Mutating a minibinder against an HTH arsR-type domain-containing protein

The target is a bacterial HTH arsR-type domain-containing protein.

Target sequence: MEVYDLSYIYALLGETVSKALLYIARFGDSYPTEIANNFSMNQQRVQYRMEKLEYAGILKSRLVGRTRLYRINPRYVLRNELMNMLQKALDYLPEDEIESNYSERRRPRAKGKTLKKYRGNAE

Starting binder sequence: DDDDEIEILIKKLKKFVEIAKANIEAEAKKRGKVSERSEKAFEELAEAFLKFVEKFIEILEEELNQ

Predicted structure:
């Protein structure tokens, strides 16, 4: 692999869980559709993993409007160790990966198909 | 309560930590050839990772004793 990646974190937690936790650590909270769109992952798989993380006590969710937002559970017994690991991982990642996936919250348009509503696309 | 499943998980996690420690040392040395900064960043990540996993193992061992 030409990139010095987070292979041992991915081996332990899996790619989907690792990316979801890194995204939430970077931005404070998120929801499954946002994470899935950001990384071009299957939404149902992301949702399933985030639900399992909440069941395990690692994530905590709240309902904001129609959106279920997840954050690192502030009462998780290993919260400090988890957050420290995630922050070190973000510090370690290559700059181009940070710019692509962790520099700002991205809409699906920025990561996928462009859809322009203002042009009167009646198709 | 399934103490046997917890014991199996602890054994797997301890083996994973042993393997990770062996691999992390070699990976840190490779990054040291590029720069001391890269080596230090990798070592800090590896230390944080291992601390998290070892603490998780401690929690599982405590659960097994209850």
């Amino acid at each position: 692999m030409e990139v010095y990646d987070l292979s041992y974190i991915y081996a332990l937690l899996g790619e989907t869980v690792s990316k979801a936790l890194l995204y939430i650590a970077r931005f404070g909270d998120s929801y499954p559709t946002e994470i899935a769109n950001n990384f071009s992952m299957n939404q149902q798989r992301v949702q399933y993993r985030m639900e399992k993380l909440e069941y395990a006590g690692i994530l905590k969710s709240r309902l904001v409007g129609r959106t279920r937002l997840y954050r690192i559970n502030p009462r998780y017994v290993l919260r400090n160790e988890l957050m420290n690991m995630l922050q070190k991982a973000l510090d370690y990642l290559p700059e181009d990966e940070i710019e692509s996936n962790y520099s700002e919250r991205r809409r699906p348009r920025a990561k996928g198909k462009t859809l322009k509503k203002y042009r009167g696309n009646a198709e | 309560d399934d103490d046997d499943e917890i014991e199996i998980l602890i054994k797997k996690l301890k083996k994973f930590v042993e393997i990770a420690k062996a691999n992390i040392e070699a990976e840190a040395k490779k990054r040291g050839k590029v720069s001391e900064r890269s080596e230090k960043a990798f070592e800090e990540l590896a230390e944080a990772f291992l601390k998290f996993v070892e603490k998780f193992i401690e929690i599982l061992e405590e659960e097994l004793n209850q």

All structures and changes in binding described here are computed predictions, not laboratory measurements.

1. Introduce R31F and what you get is a predicted decline in binding. R31, in the binder's first helix, lies against target Y92 and hydrogen bonds to it. Phenylalanine keeps the contact and also reaches target V3 and Y4, but cannot form the bond. A rigid ring may fit poorly here despite its extra neighbours. The starting design remains the reference, the best design so far, on which each new mutant is built.

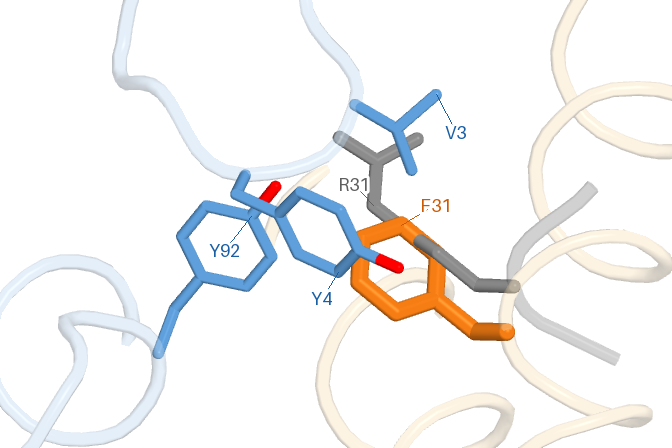
R31F near target V3, Y4 and Y92, with the old side chain in gray, the new one in orange and target residues in blue. Dashes in these pictures mark polar contacts in a single prediction; the text counts only contacts that most of the models share.

2. The A48Y mutant is expected to lose much of its affinity for the target. A48, in the binder's second helix, rests against target N84 and M85, and with tyrosine there the binder has no reliably predicted placement. The likely reason is that a space suited to a methyl group cannot take an aromatic ring. A48 stays.

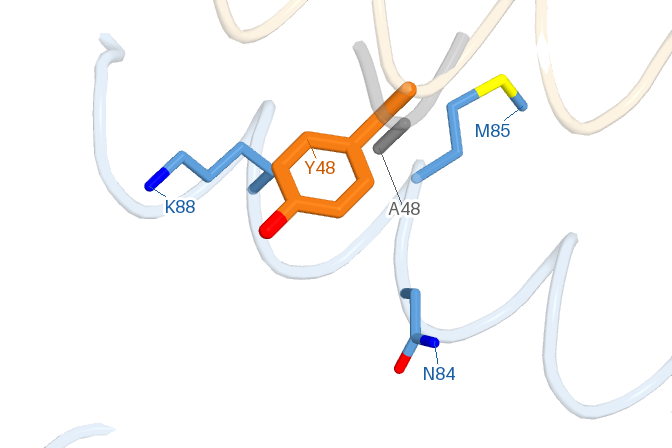
A48Y beside target N84, M85 and K88.

3. Introducing L45P into the binder sharply decreases its predicted affinity. L45, in the second helix, touches target Y8, K88, A89 and Y92, whereas the mutant yields no trustworthy complex. Proline lacks the backbone NH that a helix uses for hydrogen bonding, so it probably distorts the helix as well as removing leucine's packing. The mutation is discarded.

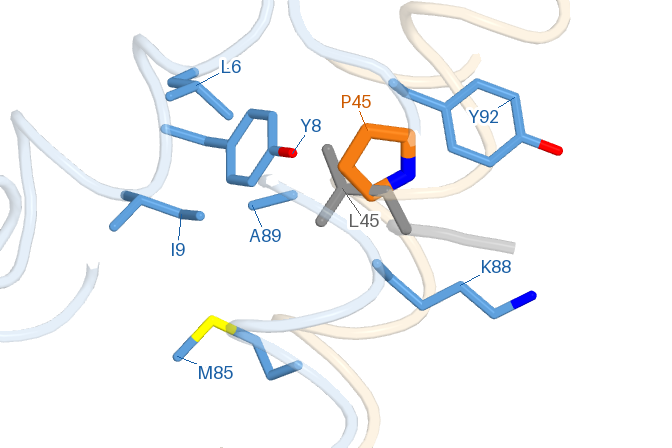
L45P among target residues including Y8, K88, A89 and Y92.

4. When S38R is introduced into the reference, predicted binding improves. S38, in the second helix, has no consistent contact with the target, while arginine reaches target Y92, lying against it and forming a hydrogen bond. The benefit may come from length or positive charge as much as from that particular bond. The S38R mutant becomes the reference.

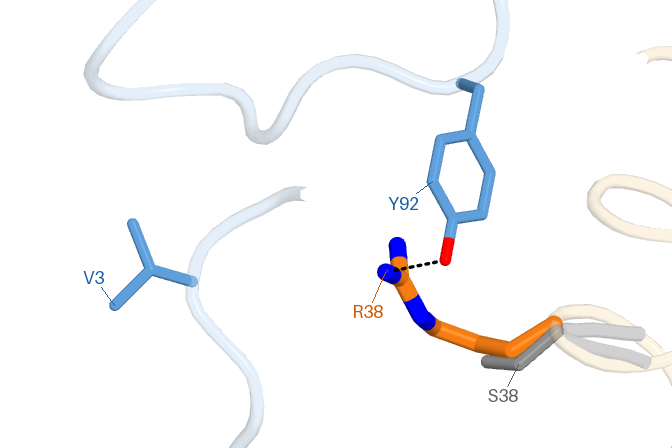
S38R with target V3 and Y92.

5. Against the target, L45F makes for an essentially unchanged binder in the prediction. In this reference L45 contacts target K88, A89 and Y92. Phenylalanine adds target L6 and I9, while binder A41 and F42 pick up target Y92 and Y8, respectively. The site seems to have room for a ring, but the added contacts bring no clear benefit, and L45 is retained.

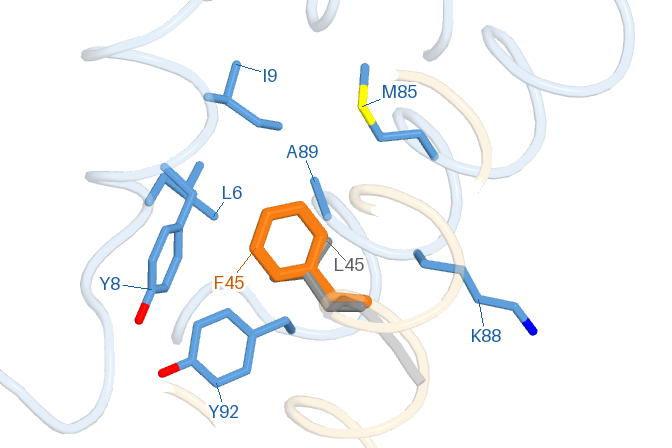
L45F with target L6, I9, K88, A89, Y92 and their neighbours.

6. When F56K is introduced, the modelled complex is about as tight as before. F56, in the second helix, leans on target L78, and lysine does the same, presumably through the hydrocarbon part of its side chain. Binder A41 also gains contact with target Y92. An aromatic ring appears unnecessary at position 56, and the reference stands.

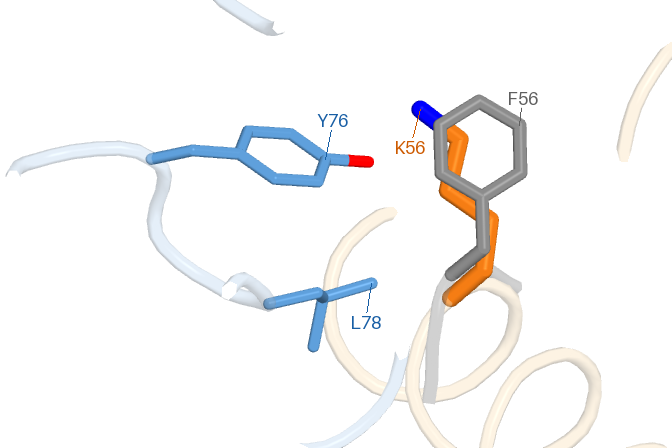
F56K next to target Y76 and L78.

7. Introduce F56T and you get no real shift in predicted binding. The short threonine only grazes target L78, and binder F52 trades its contact with target L12 for one with Y76. Together with the lysine mutant, this suggests that packing at position 56 contributes little. The mutation is not carried forward.

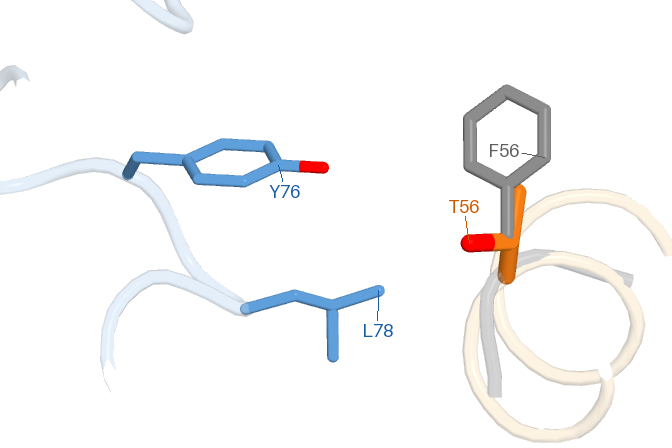
F56T next to target Y76 and L78.

8. The F52N mutant is predicted to lose a great deal of affinity. From the second helix, F52 sits among target L12, L78, E81, L82 and M85, a mostly hydrophobic cluster. With asparagine, no dependable binding arrangement emerges. A small polar amide probably can neither fill this space nor repay the cost of leaving water. F52 is kept.

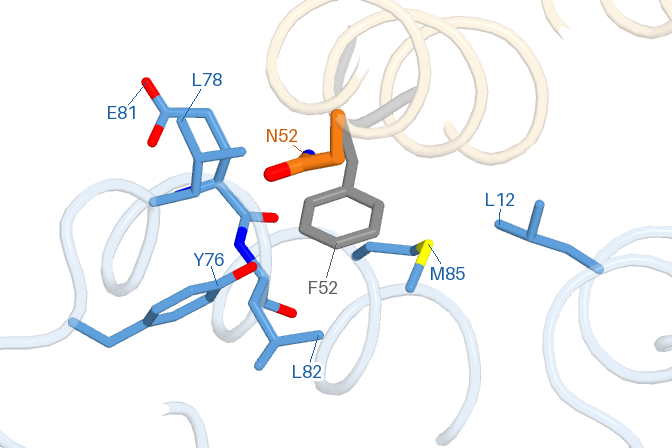
F52N, overlaid on the earlier design's pose, with target L12, Y76, L78, E81, L82 and M85.

9. Introducing I59M into the binder leaves its predicted affinity about the same. I59, late in the second helix, touches target V77 and L78, and methionine meets the same loop residues. A flexible hydrophobic chain seems to serve as well as a branched one, so the reference does not change.

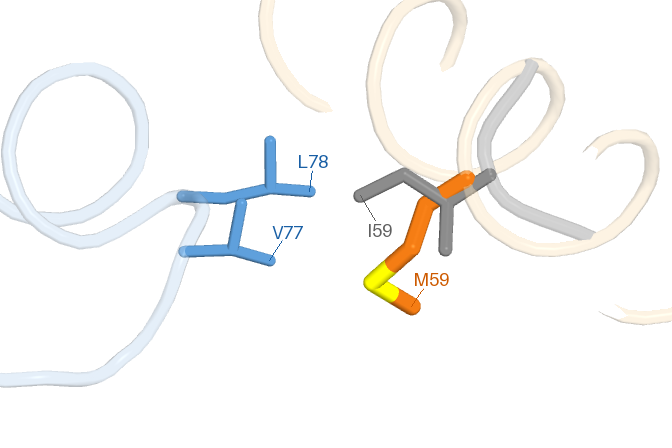
I59M against target V77 and L78.

10. When I59L is introduced into the reference, computed binding holds steady. Leucine also covers target V77 and L78, and binder A41 gains contact with target Y92. Since isoleucine, methionine and leucine fare alike, exact shape seems to matter little at this position. I59 stays.

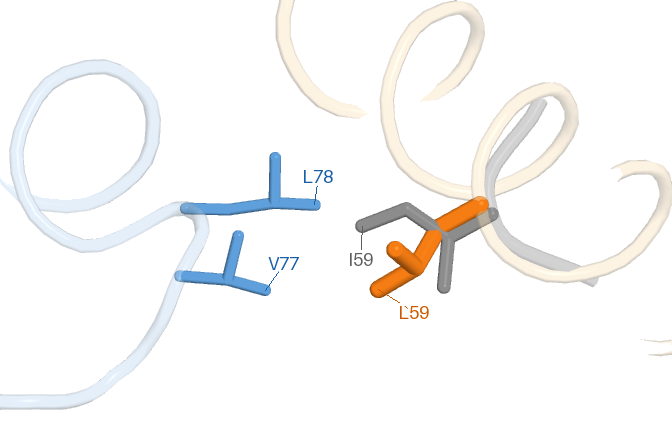
I59L against target V77 and L78.

11. Against the target, R38K makes for a binder of much the same predicted strength. Arginine's hydrogen bond and packing with target Y92 are lost, and lysine merely brushes target Y92 and P94. The bond therefore looks dispensable, and the earlier gain over serine may reflect what these two residues share, a long, positively charged side chain. R38 remains in the reference.

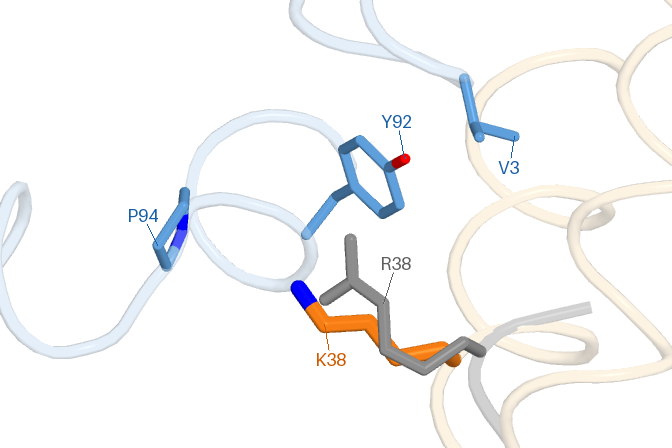
R38K with target V3, Y92 and P94.

12. When A41G/L45V is introduced, the complex is predicted to be about as tight as the reference. Both positions lie in the second helix. Residue 41 only skims target Y92 before and after, while V45 keeps target K88, A89 and Y92 and adds L6. Binder A48 loses target K88, and binder F52 loses target L12. Valine apparently preserves enough hydrophobic packing, but neither mutation is adopted.

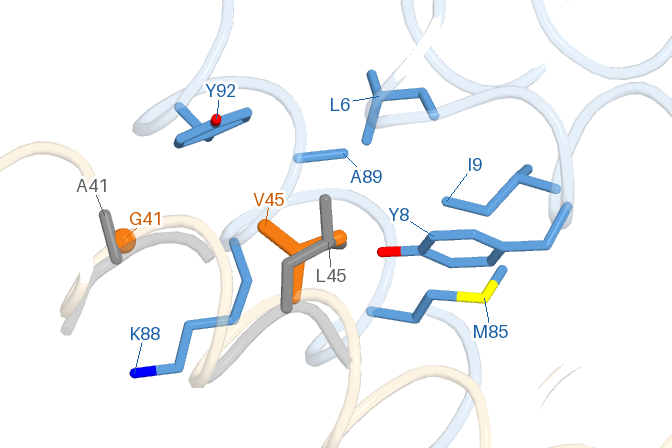
A41G/L45V with target residues including L6, K88, A89 and Y92.

13. Introduce A48D/K55L and the result is a steep decline in predicted binding. In the reference, A48 touches target N84, M85 and K88, and K55, further along the second helix, touches target L78 and E81. The mutant cannot be placed on the target with any certainty. Burying a charge at the snug position 48 is a plausible cause, but so is removing a positive charge near target E81, and the pair does not separate them. Both are dropped.

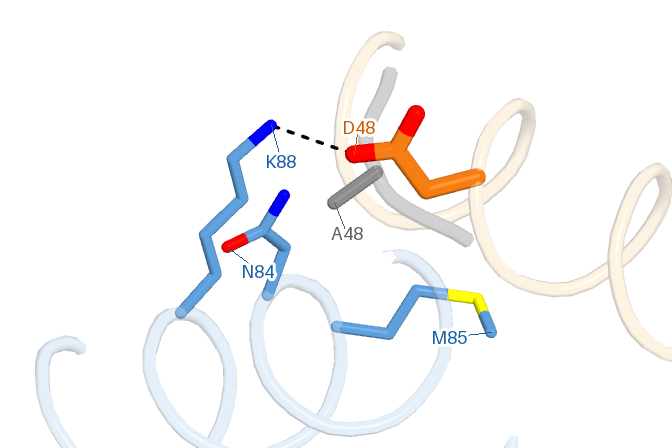
A48D beside target N84, M85 and K88.

14. The K51L/F52M mutant is expected to lose affinity by a wide margin. K51, in the second helix, lies against target E81, and F52 fills the cluster around target L78, L82 and M85. No credible complex is predicted once both are replaced. Methionine may lack the ring's broad, flat surface, and leucine may suit an acidic neighbour less well than lysine does. Neither can be blamed alone, and the reference stands.

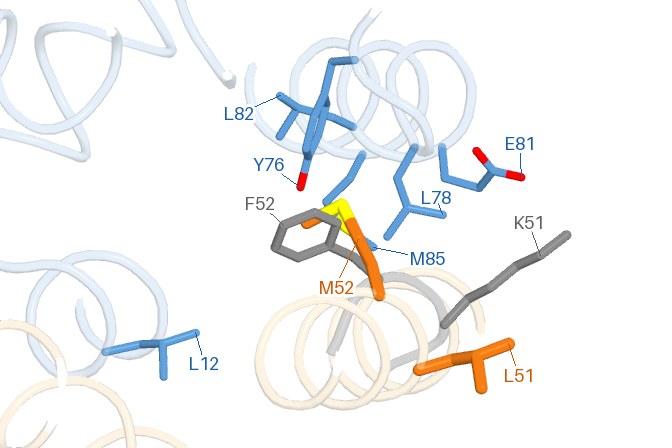
K51L/F52M with target L12, Y76, L78, E81, L82 and M85.

15. Introducing N23K into the binder leaves its computed affinity roughly unchanged. N23, in the first helix, rests on target Y8, whereas lysine finds no lasting partner on the target. That contact seems to be worth little in this reference. N23 is retained.

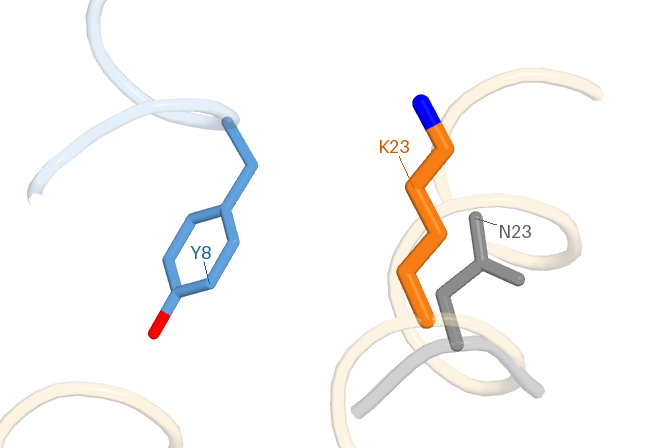
N23K near target Y8.

16. When A20Q/R31L is introduced into the reference, predicted binding improves. Both positions are in the first helix. Q20 touches target Y8, as alanine does. R31 in this reference contacts target E2, forms a salt bridge with D5 and hydrogen bonds to Y92, and leucine gives all this up for a glancing touch on Y92. Meanwhile binder F42 gains contact with target Y8. Better packing around Y8 may outweigh the lost polar interactions, though neither mutation can take the credit alone. The reference is now A20Q/R31L/S38R.

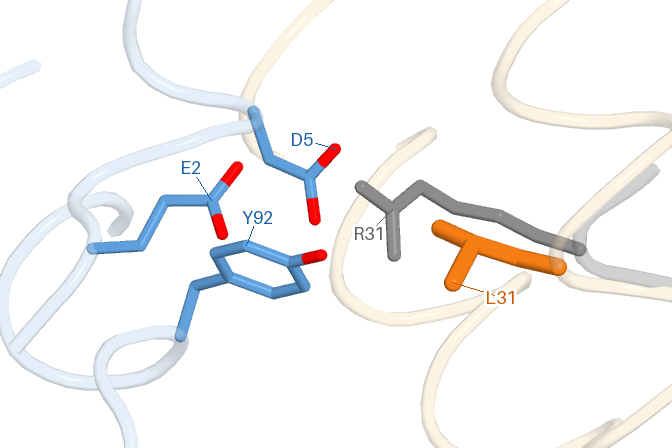
R31L with target E2, D5 and Y92.

17. Against the target, F52Y makes for a binder predicted to be about as good as the reference. The ring still meets target L78, E81, L82 and M85. It loses target L12 but gains packing and a hydrogen bond with target Y76, and these changes may roughly cancel. F52 stays.

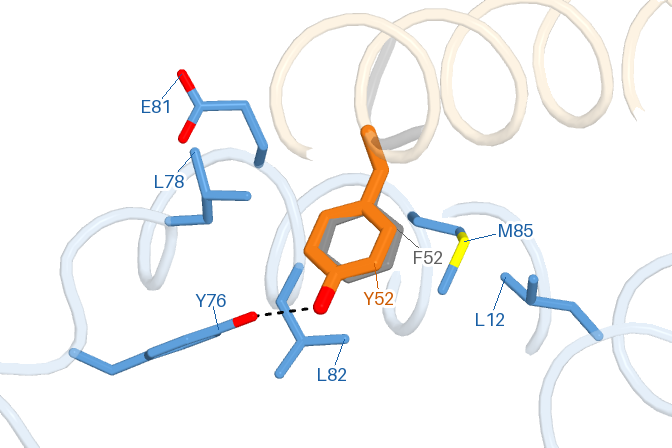
F52Y among target L12, Y76, L78, E81, L82 and M85.

18. When L45F is introduced into the present reference, the modelled complex is tighter. Phenylalanine keeps leucine's contacts with target Y8, K88 and A89 and exchanges Y92 for I9. Binder N23 also gains packing and a backbone hydrogen bond with target Y8. The same mutation is neutral in mutant 5, so A20Q/R31L seems to create a setting in which the larger hydrophobic side chain pays off. L45F joins the reference.

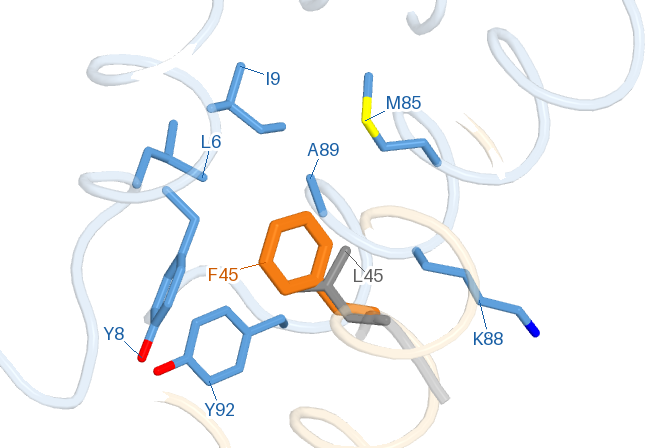
L45F with target Y8, I9, K88, A89, Y92 and their neighbours.

19. Introduce F52Y into this new reference and what you get is a decline in predicted binding. Tyrosine again hydrogen bonds to target Y76, but now loses both L12 and M85. Binder F16 loses target A11, and binder N23 loses its backbone hydrogen bond to target Y8. Binder Q20 swaps packing on Y8 for a hydrogen bond and reaches target L12, while binder R38 reaches target P94. With F45 present, the interface may be less able to accommodate the hydroxyl without giving up hydrophobic packing. F52 is kept.

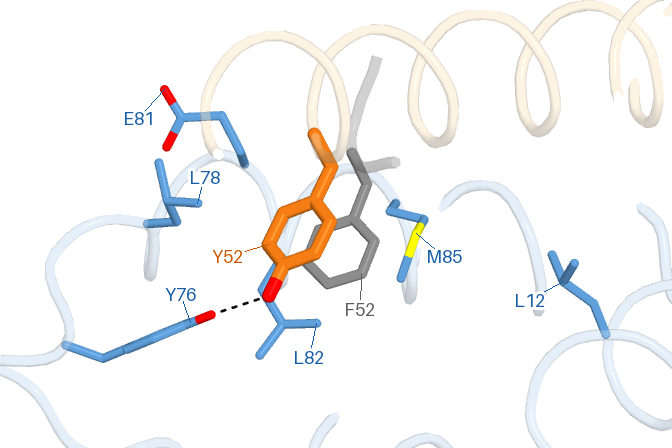
F52Y with target L12, Y76, L78, E81, L82 and M85.

The best design overall is A20Q/R31L/S38R/L45F. It is predicted to bind far better than the starting design, and its interface is modelled with confidence.

Final binder sequence: DDDDEIEILIKKLKKFVEIQKANIEAEAKKLGKVSERREKAFEEFAEAFLKFVEKFIEILEEELNQ

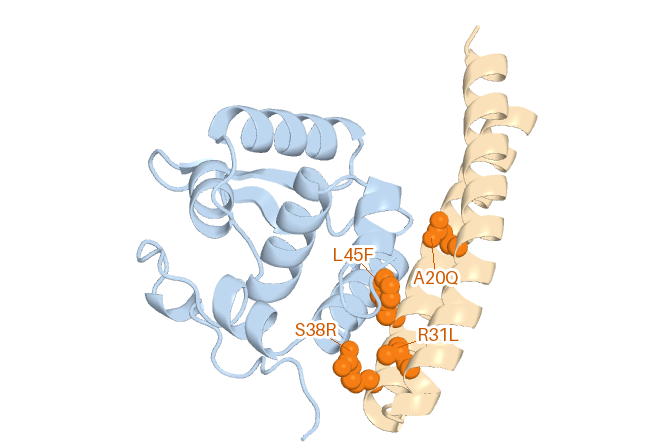
The whole final complex, with the target in pale blue, the binder in pale orange and the side chains that differ from the start as orange spheres.

The predictions favor a binder whose second helix lays a hydrophobic face across target Y8, I9, L12, L78, L82, M85 and A89, with binder positions 45, 48 and 52 at its centre. Position 52 does best with phenylalanine, as tyrosine at most matches it. Position 48 appears to need a small residue such as alanine. Position 45 accepts several hydrophobic side chains and prefers phenylalanine once A20Q/R31L is present. Binder F16, F42 and F49 add aromatic packing, and binder E44 forms a salt bridge with target K88, although no mutant tests these four.

Around that centre, the predictions favor Q20 and L31 as a pair, and a long, positive residue at 38, even though R38 has no steady contact in the final complex to explain its benefit. Position 56 tolerates polar replacements, and position 59 takes any of the hydrophobic residues tried. Binder K51 and K55 are sensibly left beside target E81, though each is changed only in a double mutant. The predictions argue against proline at 45, bulk and possibly charge at 48, a small polar residue at 52 and phenylalanine at 31. They also warn against judging a mutation by its added contacts, or assuming that it behaves the same way once the rest of the binder has changed.